The site before us poses a problem of mixed chemistry. Its helices present aromatic and aliphatic side chains right beside charged ones, so a binder has to cover greasy surface without stranding polar groups away from water. The target is the ribonuclease VapC from an Omnitrophica bacterium, and the binder is a nanobody. Every structure and binding effect here is computed rather than measured.

Here is the target: MKCFVDSSAWIALADRTDQYHLQASAFLRQLSASDLLHTSNYVLAETITRLRRTAGHHVAVRWAEDCRKSHLLHIHYGDQEVDDAALQIFKKYADQELSFVDCASMALMERLNIERIFAFDEDFRKSGFLLVP

And here is the starting nanobody: EVQLQASGGGLVQAGGSLRLSCAASRSISSFLESGWYRQAPGKQRELVASIDSDGDTKYPDSVKGRFAISRDNAENTVYLQMNSLKPEDTAVYYCNTRILIFLEFWGQGTQVTVSS

Folding the sequences together gives this model.
Amino acid sequence: MKCFVDSSAWIALADRTDQYHLQASAFLRQLSASDLLHTSNYVLAETITRLRRTAGHHVAVRWAEDCRKSHLLHIHYGDQEVDDAALQIFKKYADQELSFVDCASMALMERLNIERIFAFDEDFRKSGFLLVP
Amino acid sequence: EVQLQASGGGLVQAGGSLRLSCAASRSISSFLESGWYRQAPGKQRELVASIDSDGDTKYPDSVKGRFAISRDNAENTVYLQMNSLKPEDTAVYYCNTRILIFLEFWGQGTQVTVSS
């Protein structure tokens, strides 16, 4: 099963005091060898930046290195088409608290035909995606 | 869930050798890093060997030159060869592995006792 991973999931995993920490950890531990995780360069940039502040430089570096080495995680690098689509999504949802990174995630999920997002931001569900866990 | 089973401990005289095994329920080729730790009574758990996905190894000075970590992808097993054992090496030995960010798994301990 394909699943796209949002920054909110990575942060929940990294911070033991996060209200979603236990849910995020349990979900990740239950993935099988046939499950494939997807994320993007946009999510990586946002997550590294946030982890630096919340968990420290060492944790952010370790996370970034693990992401690049992991066989379970596919990192997608956006192109101009993805950027353009993300901007159109961003313009369309003016009344929601979607970041540009969220919109880039949505654009990539459409391109890749991915319905499921590992996240804790309800705006993804409101936009028609299957929010997991 | 990854299951790790540690074995190979026992009683050995000083100067002897033991080989510990850590068998994984999943292919070890997907592990980012595997390691062996030990904990003596009343002491904190300490790293004694690690091996990463590139095959790079690390050892603390206390065991360097005496212990060697290796892996066998075909057997899904990580090994710790312990030579020139000293009474100070007496401890419960634990293996661990890291698969994905913040995903760490630990095996049950195996007792190593080195008599003088």

Numbering runs sequentially along each chain, with no antibody scheme. Each candidate is made from, and compared with, the best design so far, which we call the parent.

For the binder carrying S to A at position 30 and F to R at position 105, predicted association is strongly disfavored relative to the parent. In the parent, S30 in CDR1 only grazes the target's H71, while F105 in CDR3 lies against the target's R29. The candidate has no reliable pose. Putting arginine beside arginine plausibly causes repulsion, but we cannot separate the two replacements.

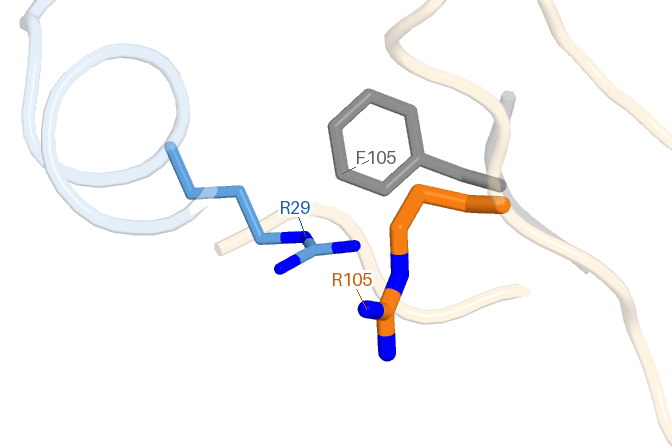
F to R at position 105 beside the target's R29, with the old side chain gray, the new one orange and the target blue. Each close-up shows one of several predicted models, with close polar atoms joined by dashes; the description keeps to bonds found in a majority of the models.

With F to L at position 102 and L to F at position 103, modelled binding suffers. The parent's F102 covers the target's L13, A14, V59 and W63, and its L103 meets the target's L28 and R29. No dependable pose emerges. The swap leaves CDR3 with the same composition, which suggests that the placement of bulk matters.

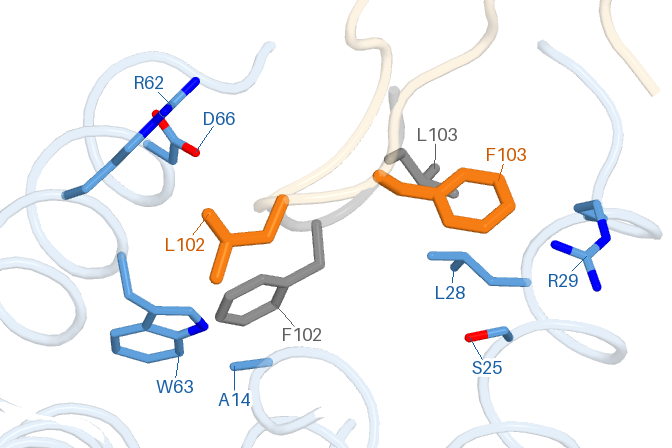
F to L at position 102 and L to F at position 103, near the target's A14, L28, R29 and W63.

Under R to I at position 98, computed binding is severely impaired. The parent's R98, in CDR3, forms a salt bridge with the target's D66, although it also rests against the like-charged R62. Isoleucine removes both attraction and repulsion, and the candidate cannot be placed with confidence. The bridge seems to be worth the awkward neighbor.

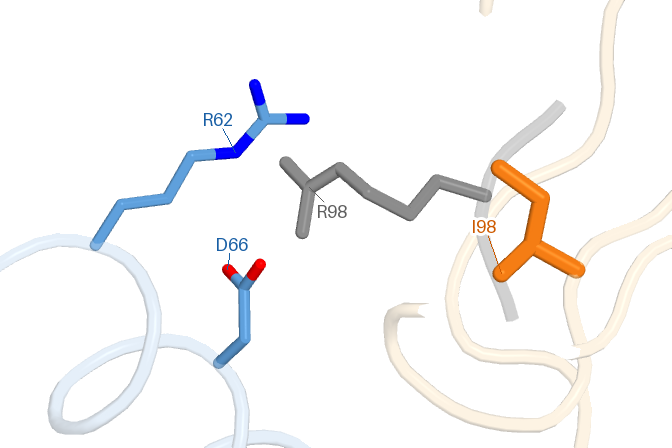
R to I at position 98, with the target's R62 and D66.

The candidate with S to L at position 30 and L to S at position 32 has an estimated affinity below the parent's. In CDR1, S30 hardly reaches the target's H71, whereas L32 leans on the target's D66 and K69. The new pose is uncertain, but serine may give up packing that leucine at position 30 cannot repay.

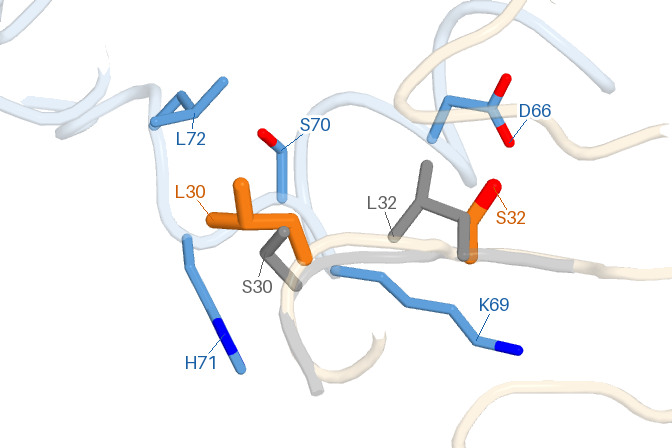
S to L at position 30 and L to S at position 32, laid onto the parent's pose near the target's D66, K69 and H71.

Should the binder carry D to E at position 54 and L to I at position 103, its affinity is expected to fall. The parent's D54, in CDR2, pairs with the target's K69, and its L103 touches the target's L28 and R29. Charge and greasiness are conserved, so reach or branching may be responsible, though we have no trustworthy pose to check.

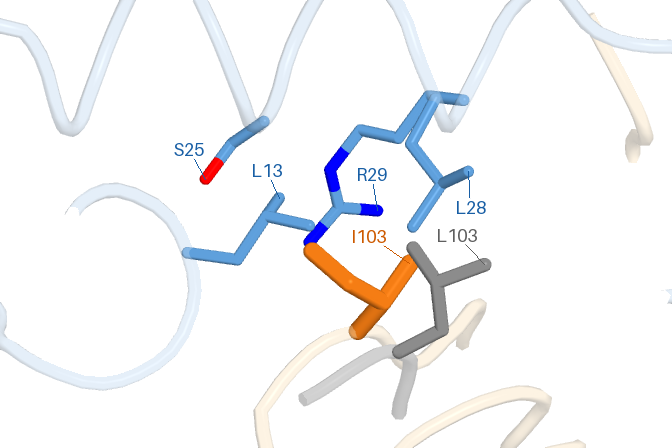
L to I at position 103, among the target's L13, S25, L28 and R29.

Changing S to F at position 30 and I to R at position 99 is neutral for predicted binding. The binder's F30 now rests on the target's H71, and R99 on the target's L72, both only brushed before. Extra contact here brings no clear gain, and the starting design remains the parent.

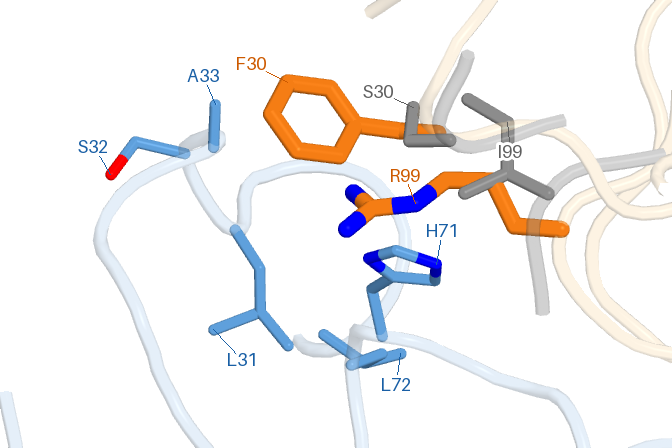
S to F at position 30 and I to R at position 99, near the target's H71 and L72.

For the binder carrying L to I at position 32 and I to V at position 101, modelled association is on par with the parent. I32 keeps the target's D66 and K69 and adds S70, while V101 keeps the target's W63 and adds D66. The binder's E1 also gains a backbone hydrogen bond to the target's R29. These similar side chains appear tolerated, but neither is carried forward.

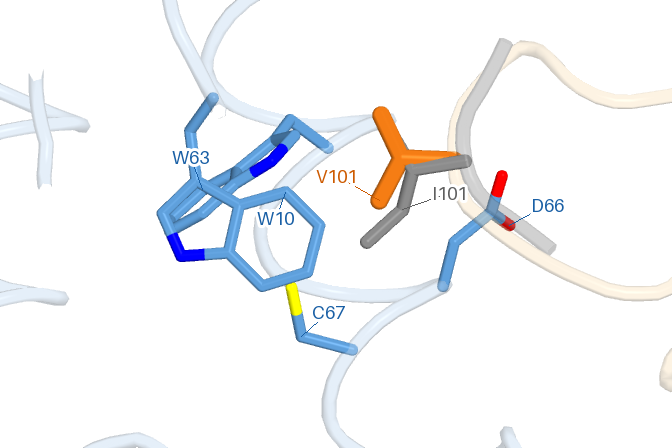
I to V at position 101, with the target's W10, W63, D66 and C67.

With L to F at position 100 and F to N at position 102, predicted binding improves. L100 scarcely met the target's S70, but F100 nestles against the target's W10, W63, D66 and C67. N102 gives up the old ring's hydrophobic contacts and hydrogen bonds to the target's R16 and A14 backbone, while the binder's I101 gains contact with A14. The loop seems to relocate its aromatic anchor and add polar partners. Both replacements enter the new parent.

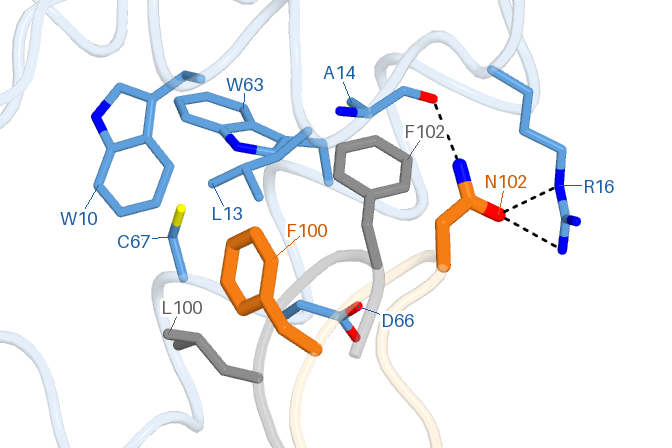
L to F at position 100 and F to N at position 102, with the target's W10, A14, R16 and W63.

Under F to Y at position 100, computed binding is sharply impaired. The parent's ring sits against the target's tryptophans and C67, and one added hydroxyl leaves no convincing pose. We can infer that this largely nonpolar pocket accommodates the hydroxyl poorly.

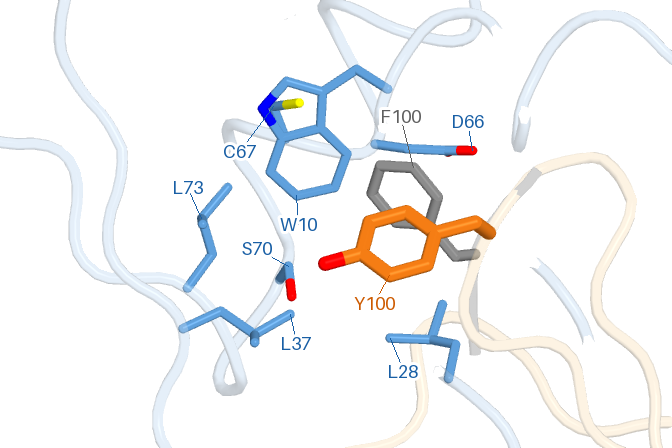
F to Y at position 100, among the target's W10, L28, C67 and S70.

The candidate with S to M at position 34 and I to L at position 99 has an estimated affinity above the parent's. Position 34, in CDR1, makes no lasting target contact either way, and L99, like I99, merely skims the target's L72, now along with S70. The binder's N102 gains contact with the target's H21, but the contacts do not really explain the result. This becomes the parent.

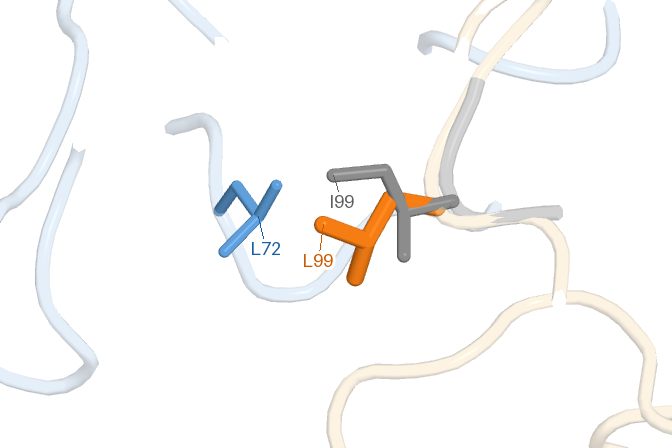
I to L at position 99, beside the target's L72.

Should the binder carry N to F at position 102, its affinity is predicted to fall. The restored ring touches the target's W10, L13, A14 and W63, but forfeits hydrogen bonds to R16 and the backbone of L13 and A14. The pose shifts: the binder's F100 trades the target's L13 and W63 for L28, and its D52 replaces D54 opposite the target's K69. With F100 present, asparagine is preferred, perhaps partly because two rings compete for one patch.

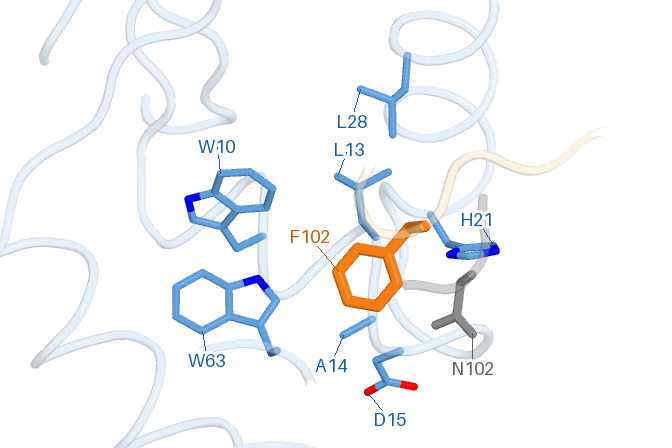
N to F at position 102, with the target's W10, L13, A14 and W63.

Changing F to Y at position 100 and I to Y at position 101 badly hurts modelled binding. Y100 hydrogen bonds to the target's S70 but loses L13, W63, D66 and C67. Y101 also leaves W63, and the binder's N102 loses its bond to the L13 backbone. This fits a hydroxyl displacing the anchor, although Y101 may share the blame.

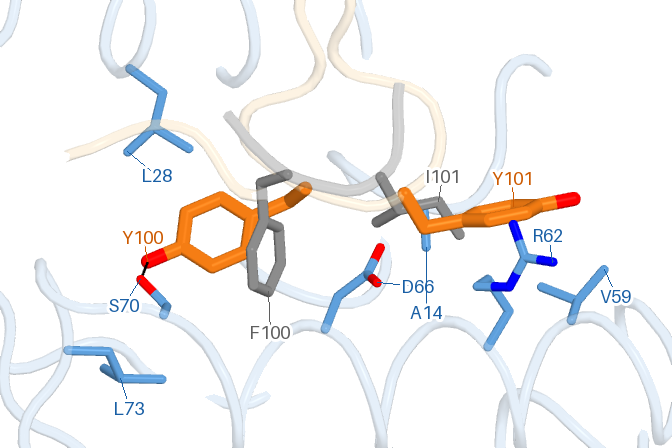
F to Y at position 100 and I to Y at position 101, with the target's A14, L28, V59, R62 and S70.

For the binder carrying R to A at position 26, predicted association is heavily disfavored. R26, in CDR1, hydrogen bonds to the backbone of the target's L31 and touches A33, and alanine keeps only the touch. Farther away, the binder's F100 loses the target's L13 and W63, so this peripheral bond may help seat the whole nanobody.

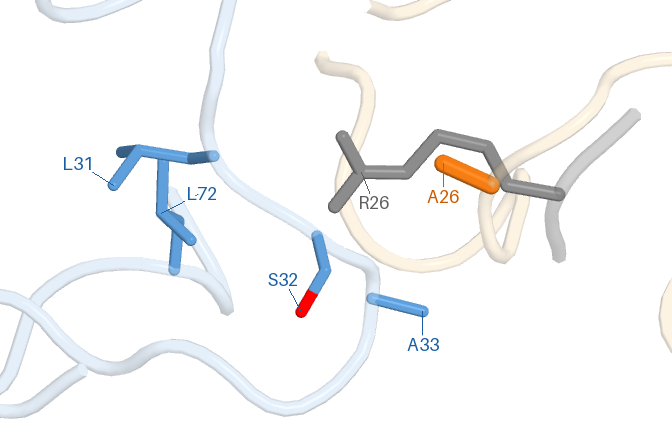
R to A at position 26, near the target's L31, S32 and A33.

With L to N at position 32 and E to D at position 104, computed binding suffers greatly. N32 retains the target's D66 and K69, even adding a hydrogen bond to the D66 backbone, and D104 keeps the backbone bond to the target's R29. These local contacts do not explain the drop, but the binder's F100 again slips off the target's L13 and W63, which may be the cost.

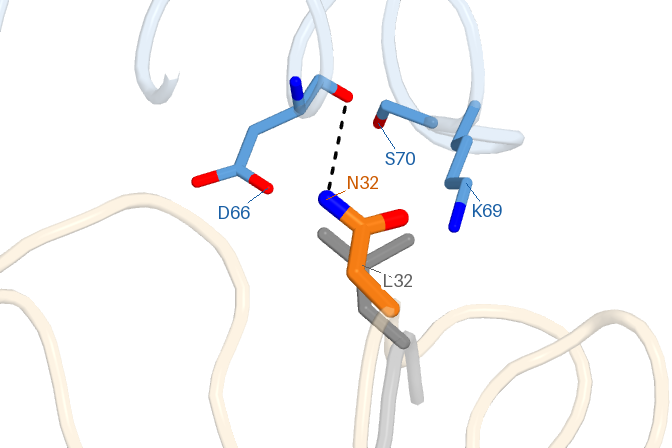
L to N at position 32, with the target's D66, K69 and S70.

Under L to V at position 103, predicted binding is improved. Valine meets the target's L28 and R29 just as leucine did. The binder's F100 now reaches L28, and its E1 exchanges a backbone hydrogen bond with R29 for a salt bridge. The smaller side chain may let the loop settle closer, and it is kept.

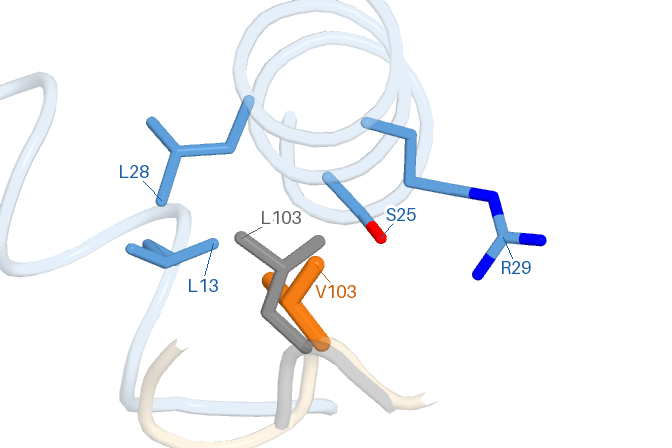
L to V at position 103, among the target's L13, S25, L28 and R29.

That candidate is the best overall, predicted to bind far better than the start. It carries M34, L99, F100, N102 and V103: EVQLQASGGGLVQAGGSLRLSCAASRSISSFLEMGWYRQAPGKQRELVASIDSDGDTKYPDSVKGRFAISRDNAENTVYLQMNSLKPEDTAVYYCNTRLFINVEFWGQGTQVTVSS

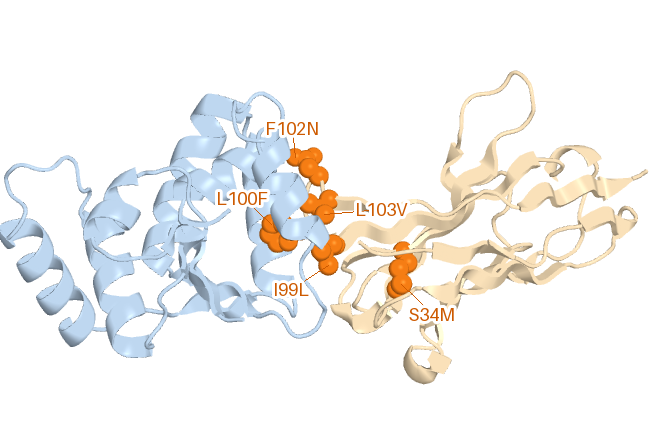
The final complex, with the target pale blue, the binder pale orange and side chains that differ from the start as orange spheres.

So what does this target want? The predictions favor a CDR3 with phenylalanine at position 100, seated against the target's W10, W63 and C67. Around it they favor an aliphatic residue at 101, asparagine at 102 for the target's backbone and R16, and a compact valine at 103. At the rim, they support keeping the binder's R98 for the target's D66 and its R26 for the L31 backbone. The binder's L32, D54 and F105 also look worth keeping, though that evidence comes from paired replacements, as does the case for M34 and L99. They disfavor tyrosine at 100, a second ring at 102, and probably positive charge facing the target's R29. Above all, they suggest that a new hydrogen bond is a poor bargain when the aromatic anchor leaves W63.